Scientist: The target is a DUF3168 domain-containing protein from Hyphomicrobiales.

Target sequence: MSAPSHELVGLATARLRTYAPLTALIGANRVFLRVPDEERPPYVAMGEAVTRRSDVTCRRSTTVDLTVHAYSISSNSLQDVRAIADAVATALHDYPLALPTKRLVTLEHHGERVFYDVDGITGHAVVDFAAIIETP

Starting nanobody, numbered sequentially: EVQLVESGGGLVQAGESLRLSCAASGSISDLYLAGWYRQPPGKQREGVAAISDDGSTDYAESVKGRFAISKANAKNTVYLQMNSLRPEDTAVYYCKVFTASDDYWGQGTQVTVSS

Co-folded model of the target and the binder:
């Protein structure tokens, strides 16, 4: 069982790692499936991928909600983390990820939330996506 | 930095078997997902098989029952066993490995199946 969410997360991560507008903002090799200990912003971390039951189940499809997290430290503003979030949204919205054993039908950006983390200094964005994935 | 080297390709007759290997130059103990893709002559690259970090596998419909993906973590290697080969399996085969911090492609190995 290679779950649709597992393939989606892997390929979305690879896409983000190679998307030049994003790497220009955060640097190379700064998109993580698991954030290294004591990693300092800026970076992007893959969030939860939640499988939902599809309303249109006759095509063997699965809906996956994917979150992507961006972090940046700026002295008085959330502008840096907003720019990172926009690059993430642009990289993935409608992007045709070539999943190894599934077919990606849609991948849509659904919105984001931008705020300071509990430490009061780290800007944090949560970028939401919904994917429809068919299993042959 | 990790590099992947595919091997095991070649020319075979229809019905025969090949085993492809994808050896990593460094540890892939934090592997999240590995897959095999292929690019047939004149066509776009297409997915073939995947193996997850928990060992679960899946396959494209066209190869299901004939191909088997596996991994040997101690050897940092991912395998694709290809049985009952057909002329339409002719392609350059690529492995892809996704880890916690990076992802890697192999250079590709040619598989040619003659009738």
């Amino acid at each position: 069982m290679s779950a649709p969410s597992h393939e989606l997360v892997g390929l979305a991560t690879a896409r983000l790692r190679t998307y030049a507008p994003l790497t220009a903002l955060i640097g190379a090799n700064r998109v993580f499936l698991r954030v290294p200990d004591e990693e300092r912003p800026p970076y992007v971390a893959m969030g939860e991928a939640v499988t939902r039951r599809s309303d249109v189940t006759c095509r063997r499809s699965t809906t996956v909600d994917l979150t992507v997290h961006a972090y940046s430290i700026s002295s008085n503003s959330l502008q840096d983390v907003r720019a990172i979030a926009d690059a993430v949204a642009t990289a993935l919205h409608d992007y045709p990820l070539a999943l190894p054993t599934k077919r990606l039908v849609t991948l849509e950006h659904h919105g984001e939330r931008v705020f300071y983390d509990v430490d009061g200094i780290t800007g944090h964005a949560v970028v939401d996506f919904a994917a429809i994935i068919e299993t042959p | 930095e990790v590099q992947l080297v595919e091997s095991g390709g070649g020319l075979v007759q229809a019905g025969e078997s090949l085993r492809l290997s994808c050896a990593a130059s460094g540890s892939i103990s934090d592997l999240y997902l590995a897959g095999w893709y292929r690019q047939p002559p004149g066509k776009q690259r297409e997915g073939v098989a995947a193996i997850s970090d928990d060992g679960s596998t899946d396959y494209a419909e066209s190869v299901k029952g004939r191909f088997a993906i596996s991994k040997a973590n101690a050897k940092n290697t991912v395998y694709l066993q290809m049985n009952s080969l057909r002329p339409e399996d002719t392609a350059v085969y690529y492995c892809k490995v996704f880890t916690a911090s990076d992802d890697y492609w192999g250079q590709g190995t040619q598989v040619t199946v003659s009738s």

All structures and binding effects here come from a prediction model, not from laboratory measurement.

What does Ala50Ser do in the binder's CDR2?

Colleague: It underperforms the starting design in silico. Serine keeps alanine's contact with target Pro100 and adds a hydrogen bond to target Glu7, but binder Tyr32 loses a hydrogen bond to target His6. The new bond may not repay that loss, so alanine stays.

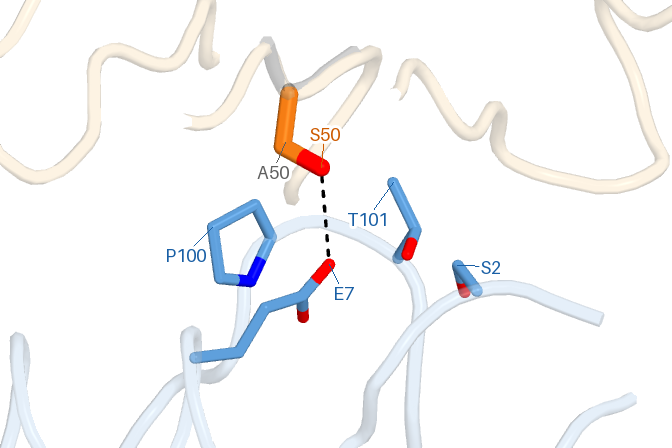
Ala50Ser near target Glu7 and Pro100, with the old side chain gray, the new one orange and target residues blue. Throughout, dashed lines are the polar contacts of just the one model drawn; a bond that most other predictions lack is treated as absent in the text.

Scientist: What about Ser101Tyr in CDR3?

Colleague: That is predicted to boost binding, and it becomes the baseline. Like serine, tyrosine makes a backbone hydrogen bond to target Arg17 and rests against target Phe32, but it also reaches target Pro36. Aromatic rings sit well against proline, which probably helps.

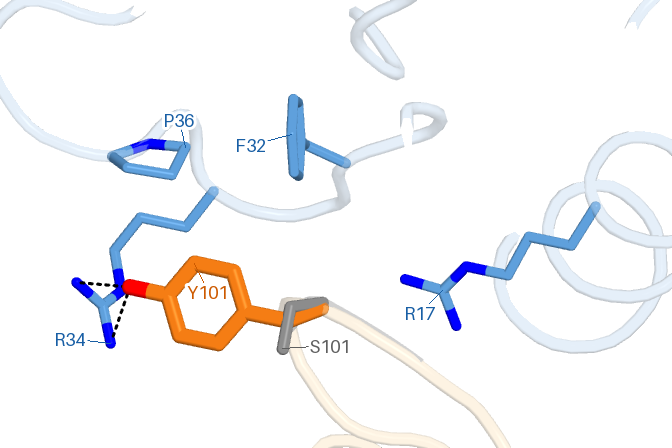
Ser101Tyr with target Arg17, Phe32, Arg34 and Pro36.

Scientist: And Asp103Glu, further along that loop?

Colleague: The mutant scores far below the baseline, with no reliable binding arrangement. Aspartate lies against target Ala14 and forms a salt bridge with target Arg17. Glutamate has the same charge but is one carbon longer, suggesting that the acid's placement matters.

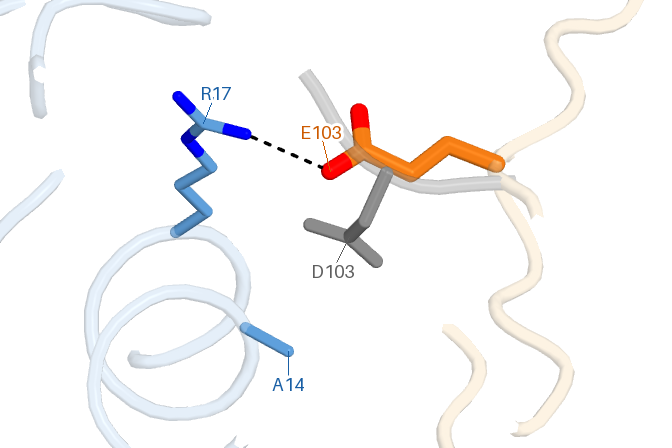
Asp103Glu beside target Ala14 and Arg17.

Scientist: How does Tyr32Asn fare in CDR1?

Colleague: It is strongly disfavored by the calculation, which cannot place the binder with confidence. Tyrosine hydrogen-bonds to the target's His6 and covers its Val9, Gly10 and Leu33. Asparagine can form hydrogen bonds but is probably too small and polar to cover that patch.

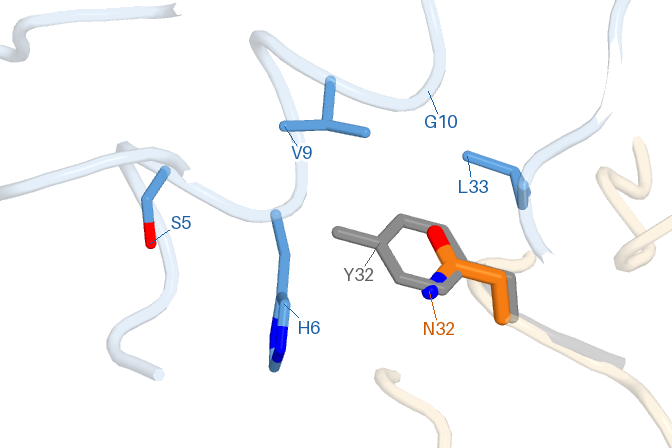
Tyr32Asn with target His6, Val9, Gly10 and Leu33.

Scientist: Then what happens with the hydrophobic Tyr32Leu?

Colleague: It also underperforms badly in silico, leaving the docking uncertain. Hydrophobicity alone seems insufficient. Leucine lacks both the hydroxyl and the flat ring, which can lie close to a helix where target Gly10 presents no side chain.

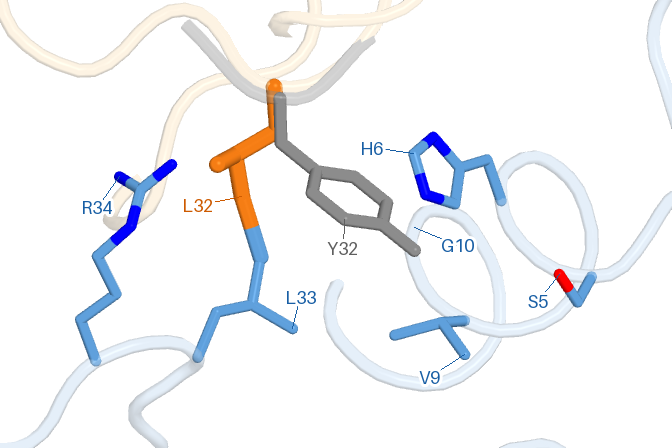
Tyr32Leu among target His6, Val9, Gly10 and Leu33.

Scientist: Suppose Tyr32Arg, Ser56Asn, Tyr101Ile and Asp102Asn come together?

Colleague: They are predicted to diminish binding sharply, and no dependable complex emerges. In the baseline, binder Ser56 touches target Met1, while the backbones of Tyr101 and Asp102 bond to target Arg17. Removing Tyr32 is a plausible cause, given the earlier mutants, but no mutation is isolated here.

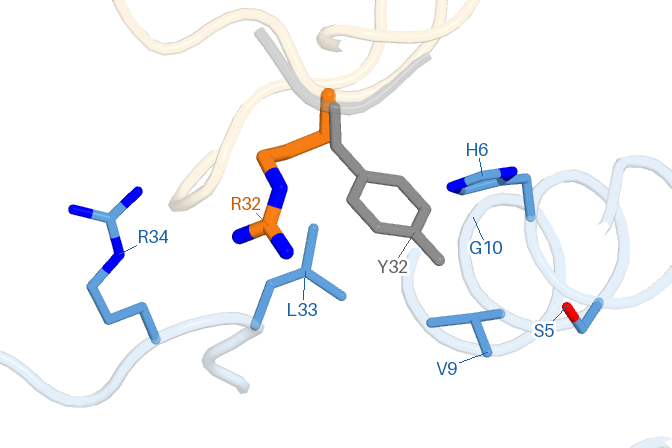
Tyr32Arg, one of the combined mutations, near target His6, Val9, Gly10 and Leu33.

Scientist: What does the calculation make of Asp103Pro?

Colleague: It strongly disfavors it and finds no convincing fit. Proline has no charge to pair with target Arg17, and it constrains the backbone. Taken with the glutamate result, this suggests a preference for a short acid.

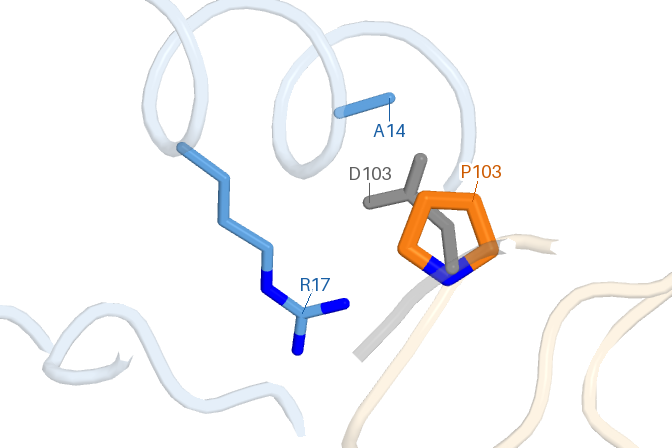
Asp103Pro next to target Ala14 and Arg17.

Scientist: Back in CDR2, how about Tyr59Ser?

Colleague: This mutant outperforms the baseline in silico, so serine is carried forward. Both residues only graze target Thr101, and the contacts don't explain the gain.

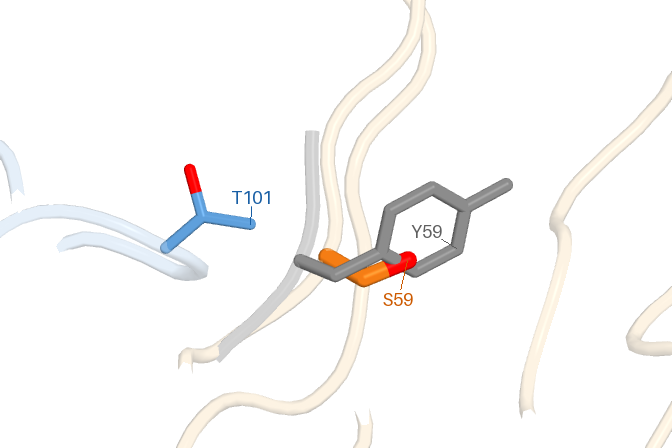
Tyr59Ser near target Thr101.

Scientist: What is the effect of Ala100Gly in CDR3?

Colleague: It scores far below the baseline, and the binder's position becomes uncertain. Alanine's backbone hydrogen-bonds to the target's Arg17 and to the backbone of its Leu33, and the residue also touches target Arg34. Glycine could make those bonds, but its flexibility may make the loop harder to hold in shape.

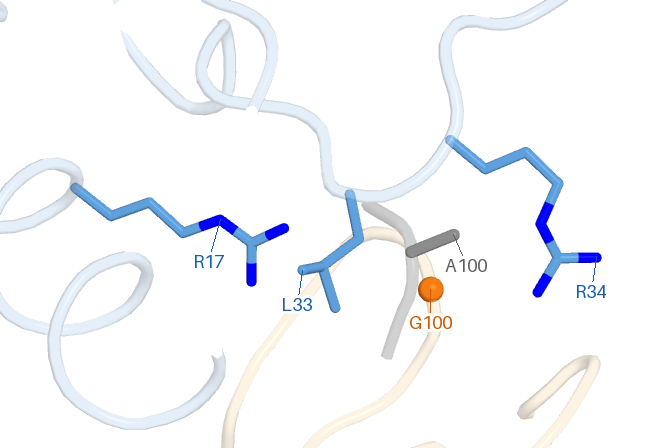
Ala100Gly with target Arg17, Leu33 and Arg34.

Scientist: And Ser52Thr in CDR2?

Colleague: It scores about level with the baseline, which keeps serine. Threonine still leans on target His6 and adds contact with target Ser2. The extra methyl apparently fits without contributing much.

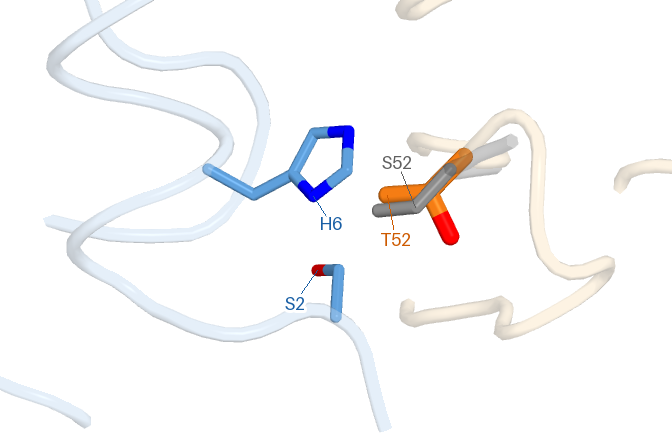
Ser52Thr beside target Ser2 and His6.

Scientist: How does Phe98Ile do in CDR3?

Colleague: The calculation favors it, making it the new baseline. Phenylalanine spans the target helix at Gly10, Leu11 and Ala14, and isoleucine gives up Ala14. Meanwhile binder Asp30 gains a salt bridge with target Arg34, and Tyr101's backbone bond to target Arg17 is recovered. The smaller hydrophobic side chain may let the surrounding loops settle better.

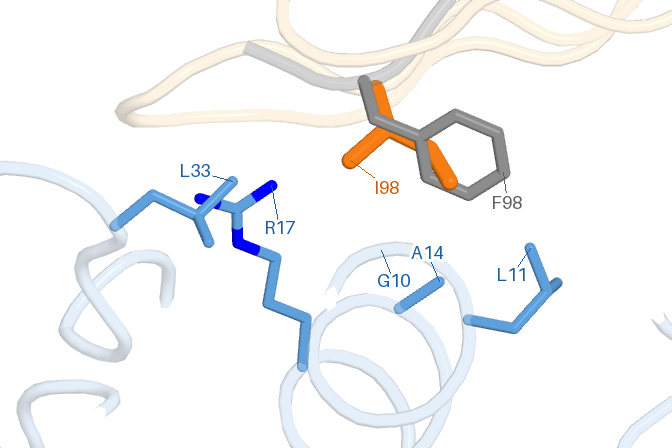
Phe98Ile with target Gly10, Leu11, Ala14, Arg17 and Leu33.

Scientist: Next door, what about Thr99Pro?

Colleague: It is predicted to diminish binding, so threonine stays. Proline keeps the backbone bond to target Arg17 and adds contact with target Leu33, while binder Asp102 gains a salt bridge to that arginine. However, binder Ala100 loses its backbone bonds to both target residues, and the Asp30 salt bridge disappears. Proline seems to reshape the loop at a net cost.

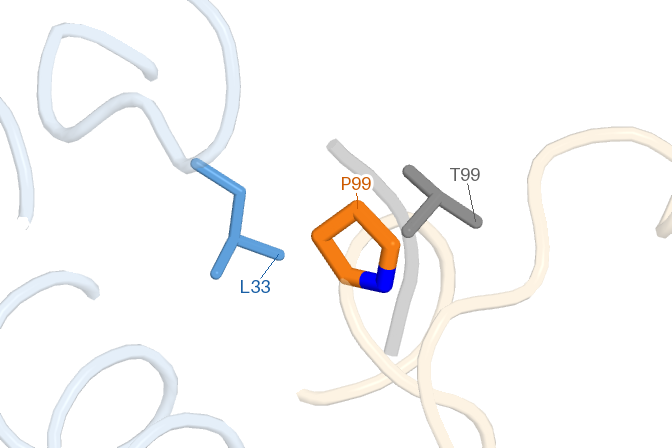
Thr99Pro near target Leu33.

Scientist: Where does Asp58Leu in CDR2 land?

Colleague: Below the baseline. Leucine still contacts target Thr101 but cannot form aspartate's salt bridge with target Lys102. Neighboring binder Thr57 also loses its backbone bond to target Ser2. The acid probably helps secure this stretch of the loop.

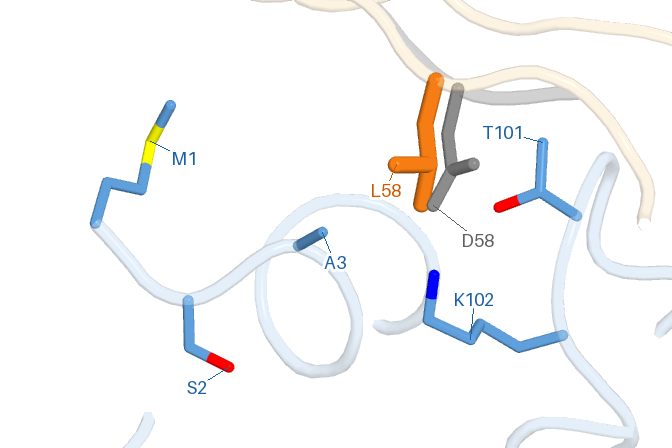
Asp58Leu with target Ser2, Thr101 and Lys102.

Scientist: What about combining Asp30Gln, Ser56Phe, Ile98Leu and Ala100Gly?

Colleague: That mutant underperforms by a wide margin in silico. Gln30 touches target Arg34 without a salt bridge, and Phe56 contacts target Met1 as serine does. Leu98 keeps target Gly10 but loses Leu11, while Gly100 retains its backbone bonds but loses target Arg34. Binder Tyr32 and Thr57 also lose hydrogen bonds to target His6 and Ser2, respectively. Ala100Gly is disfavored alone, but the others' shares are unknown.

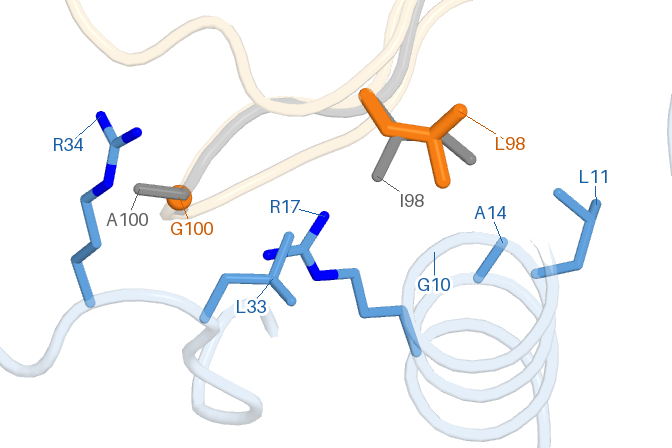
Ala100Gly and Ile98Leu, from the combined mutant, with target Gly10, Leu11, Arg17, Leu33 and Arg34.

Scientist: And Ser59His?

Colleague: Predicted binding is essentially unchanged, and serine remains. Histidine likewise only brushes target Thr101, so direct contact seems to matter little here.

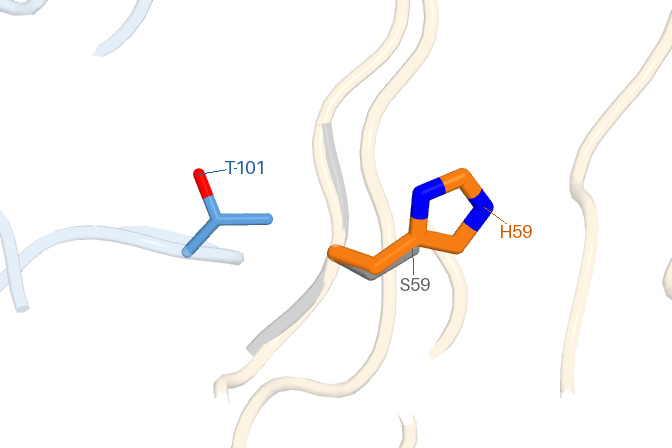
Ser59His close to target Thr101.

Scientist: What happens with Tyr32Thr?

Colleague: The calculation disfavors it heavily. Threonine touches target Leu33 but loses tyrosine's contacts with the helix at His6, Val9 and Gly10. Binder Ser52 gains a hydrogen bond to target His6, yet binder Asp53 and Leu33 lose their hold on it, and the Asp30 salt bridge goes too. A hydroxyl without the ring's reach appears insufficient.

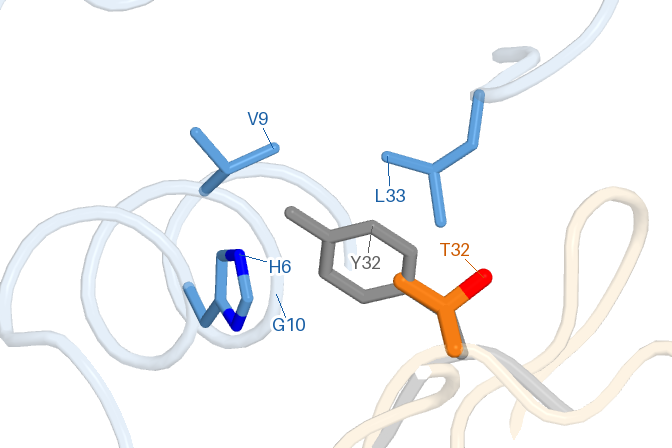
Tyr32Thr with target His6, Val9, Gly10 and Leu33.

Scientist: How do Asp30Glu, Ser52Asn, Ser56Ala and Asp102Leu fare together?

Colleague: They outperform the baseline in silico, and all are carried forward. Glu30 keeps the salt bridge with target Arg34 and now packs against it too, though binder Ala100 no longer does. Asn52 stays against target His6, while Ala56 only skims target Met1 and Ser2. Leu102 preserves the backbone bond to target Arg17 and adds contact with target Asn29. Binder Tyr32 also gains a hydrogen bond to the backbone of target His6. The added packing may help, but no single mutation can take the credit.

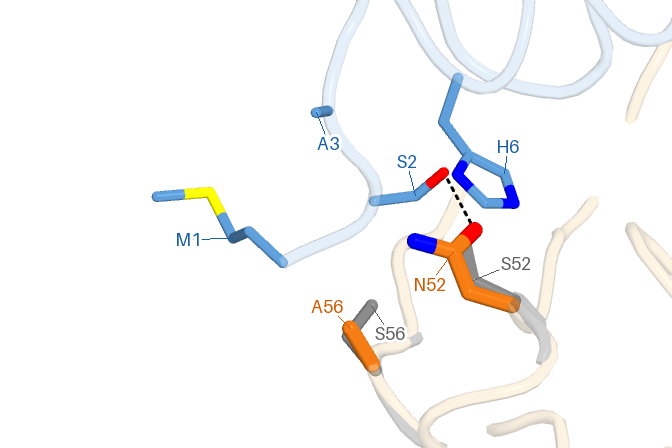
Ser52Asn and Ser56Ala, from the combined mutant, near target Met1, Ser2, Ala3 and His6.

Scientist: And Ile98Asp?

Colleague: It is predicted to diminish binding greatly. Aspartate hardly reaches target Gly10 and Leu11, which isoleucine covers. Binder Ala100 regains target Arg34, but Tyr32 loses its new bond, and framework Tyr37 loses its hydrogen bond and packing with target Ala98. A charge probably suits this nonpolar patch poorly.

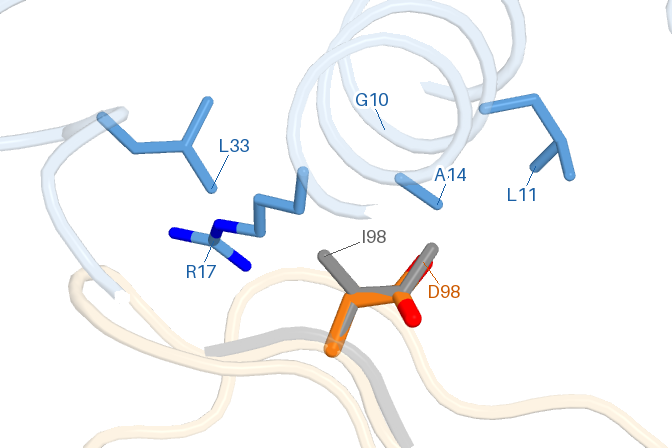
Ile98Asp with target Gly10, Leu11, Ala14, Arg17 and Leu33.

Scientist: Which design comes out best overall?

Colleague: The one carrying Asp30Glu, Ser52Asn, Ser56Ala, Tyr59Ser, Phe98Ile, Ser101Tyr and Asp102Leu. It scores far above the start, with a confidently predicted interface.

Its sequence is: EVQLVESGGGLVQAGESLRLSCAASGSISELYLAGWYRQPPGKQREGVAAINDDGATDSAESVKGRFAISKANAKNTVYLQMNSLRPEDTAVYYCKVITAYLDYWGQGTQVTVSS

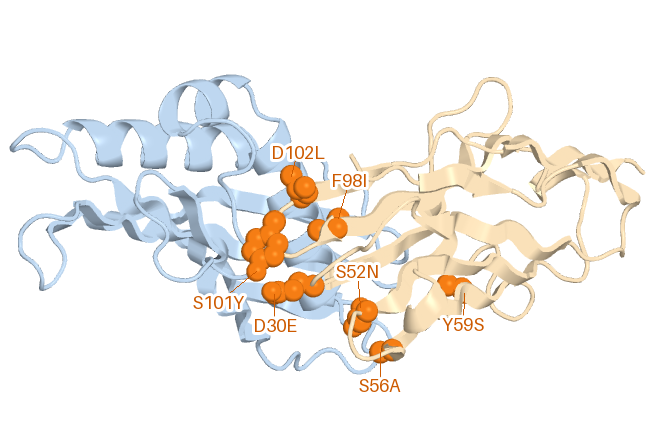
The final complex, with the target pale blue, the binder pale orange and side chains that differ from the start as orange spheres.

Scientist: So what does this target want from a binder?

Colleague: The predictions favor covering its helix from His6 to Arg17. On the binder, that means tyrosine at 32, a compact hydrophobic residue such as isoleucine at 98, and aspartate at 103 to pair with target Arg17. Thr99 and Ala100 support CDR3's backbone bonds, while tyrosine at 101 reaches target Phe32 and Pro36.

Around that core, they favor acids at binder positions 30 and 58, facing target Arg34 and Lys102, and alanine over serine at 50. Framework Tyr37 and Val48 bond to the backbone of target Ala98 and Pro100, though neither is varied here. Positions 52 and 59 allow some choice.

The changes to avoid, on these predictions, are replacing Tyr32, lengthening or removing the acid at 103, and introducing aspartate at 98, proline at 99 or glycine at 100. Even a new hydrogen bond or salt bridge can be disfavored when existing ones are lost with it.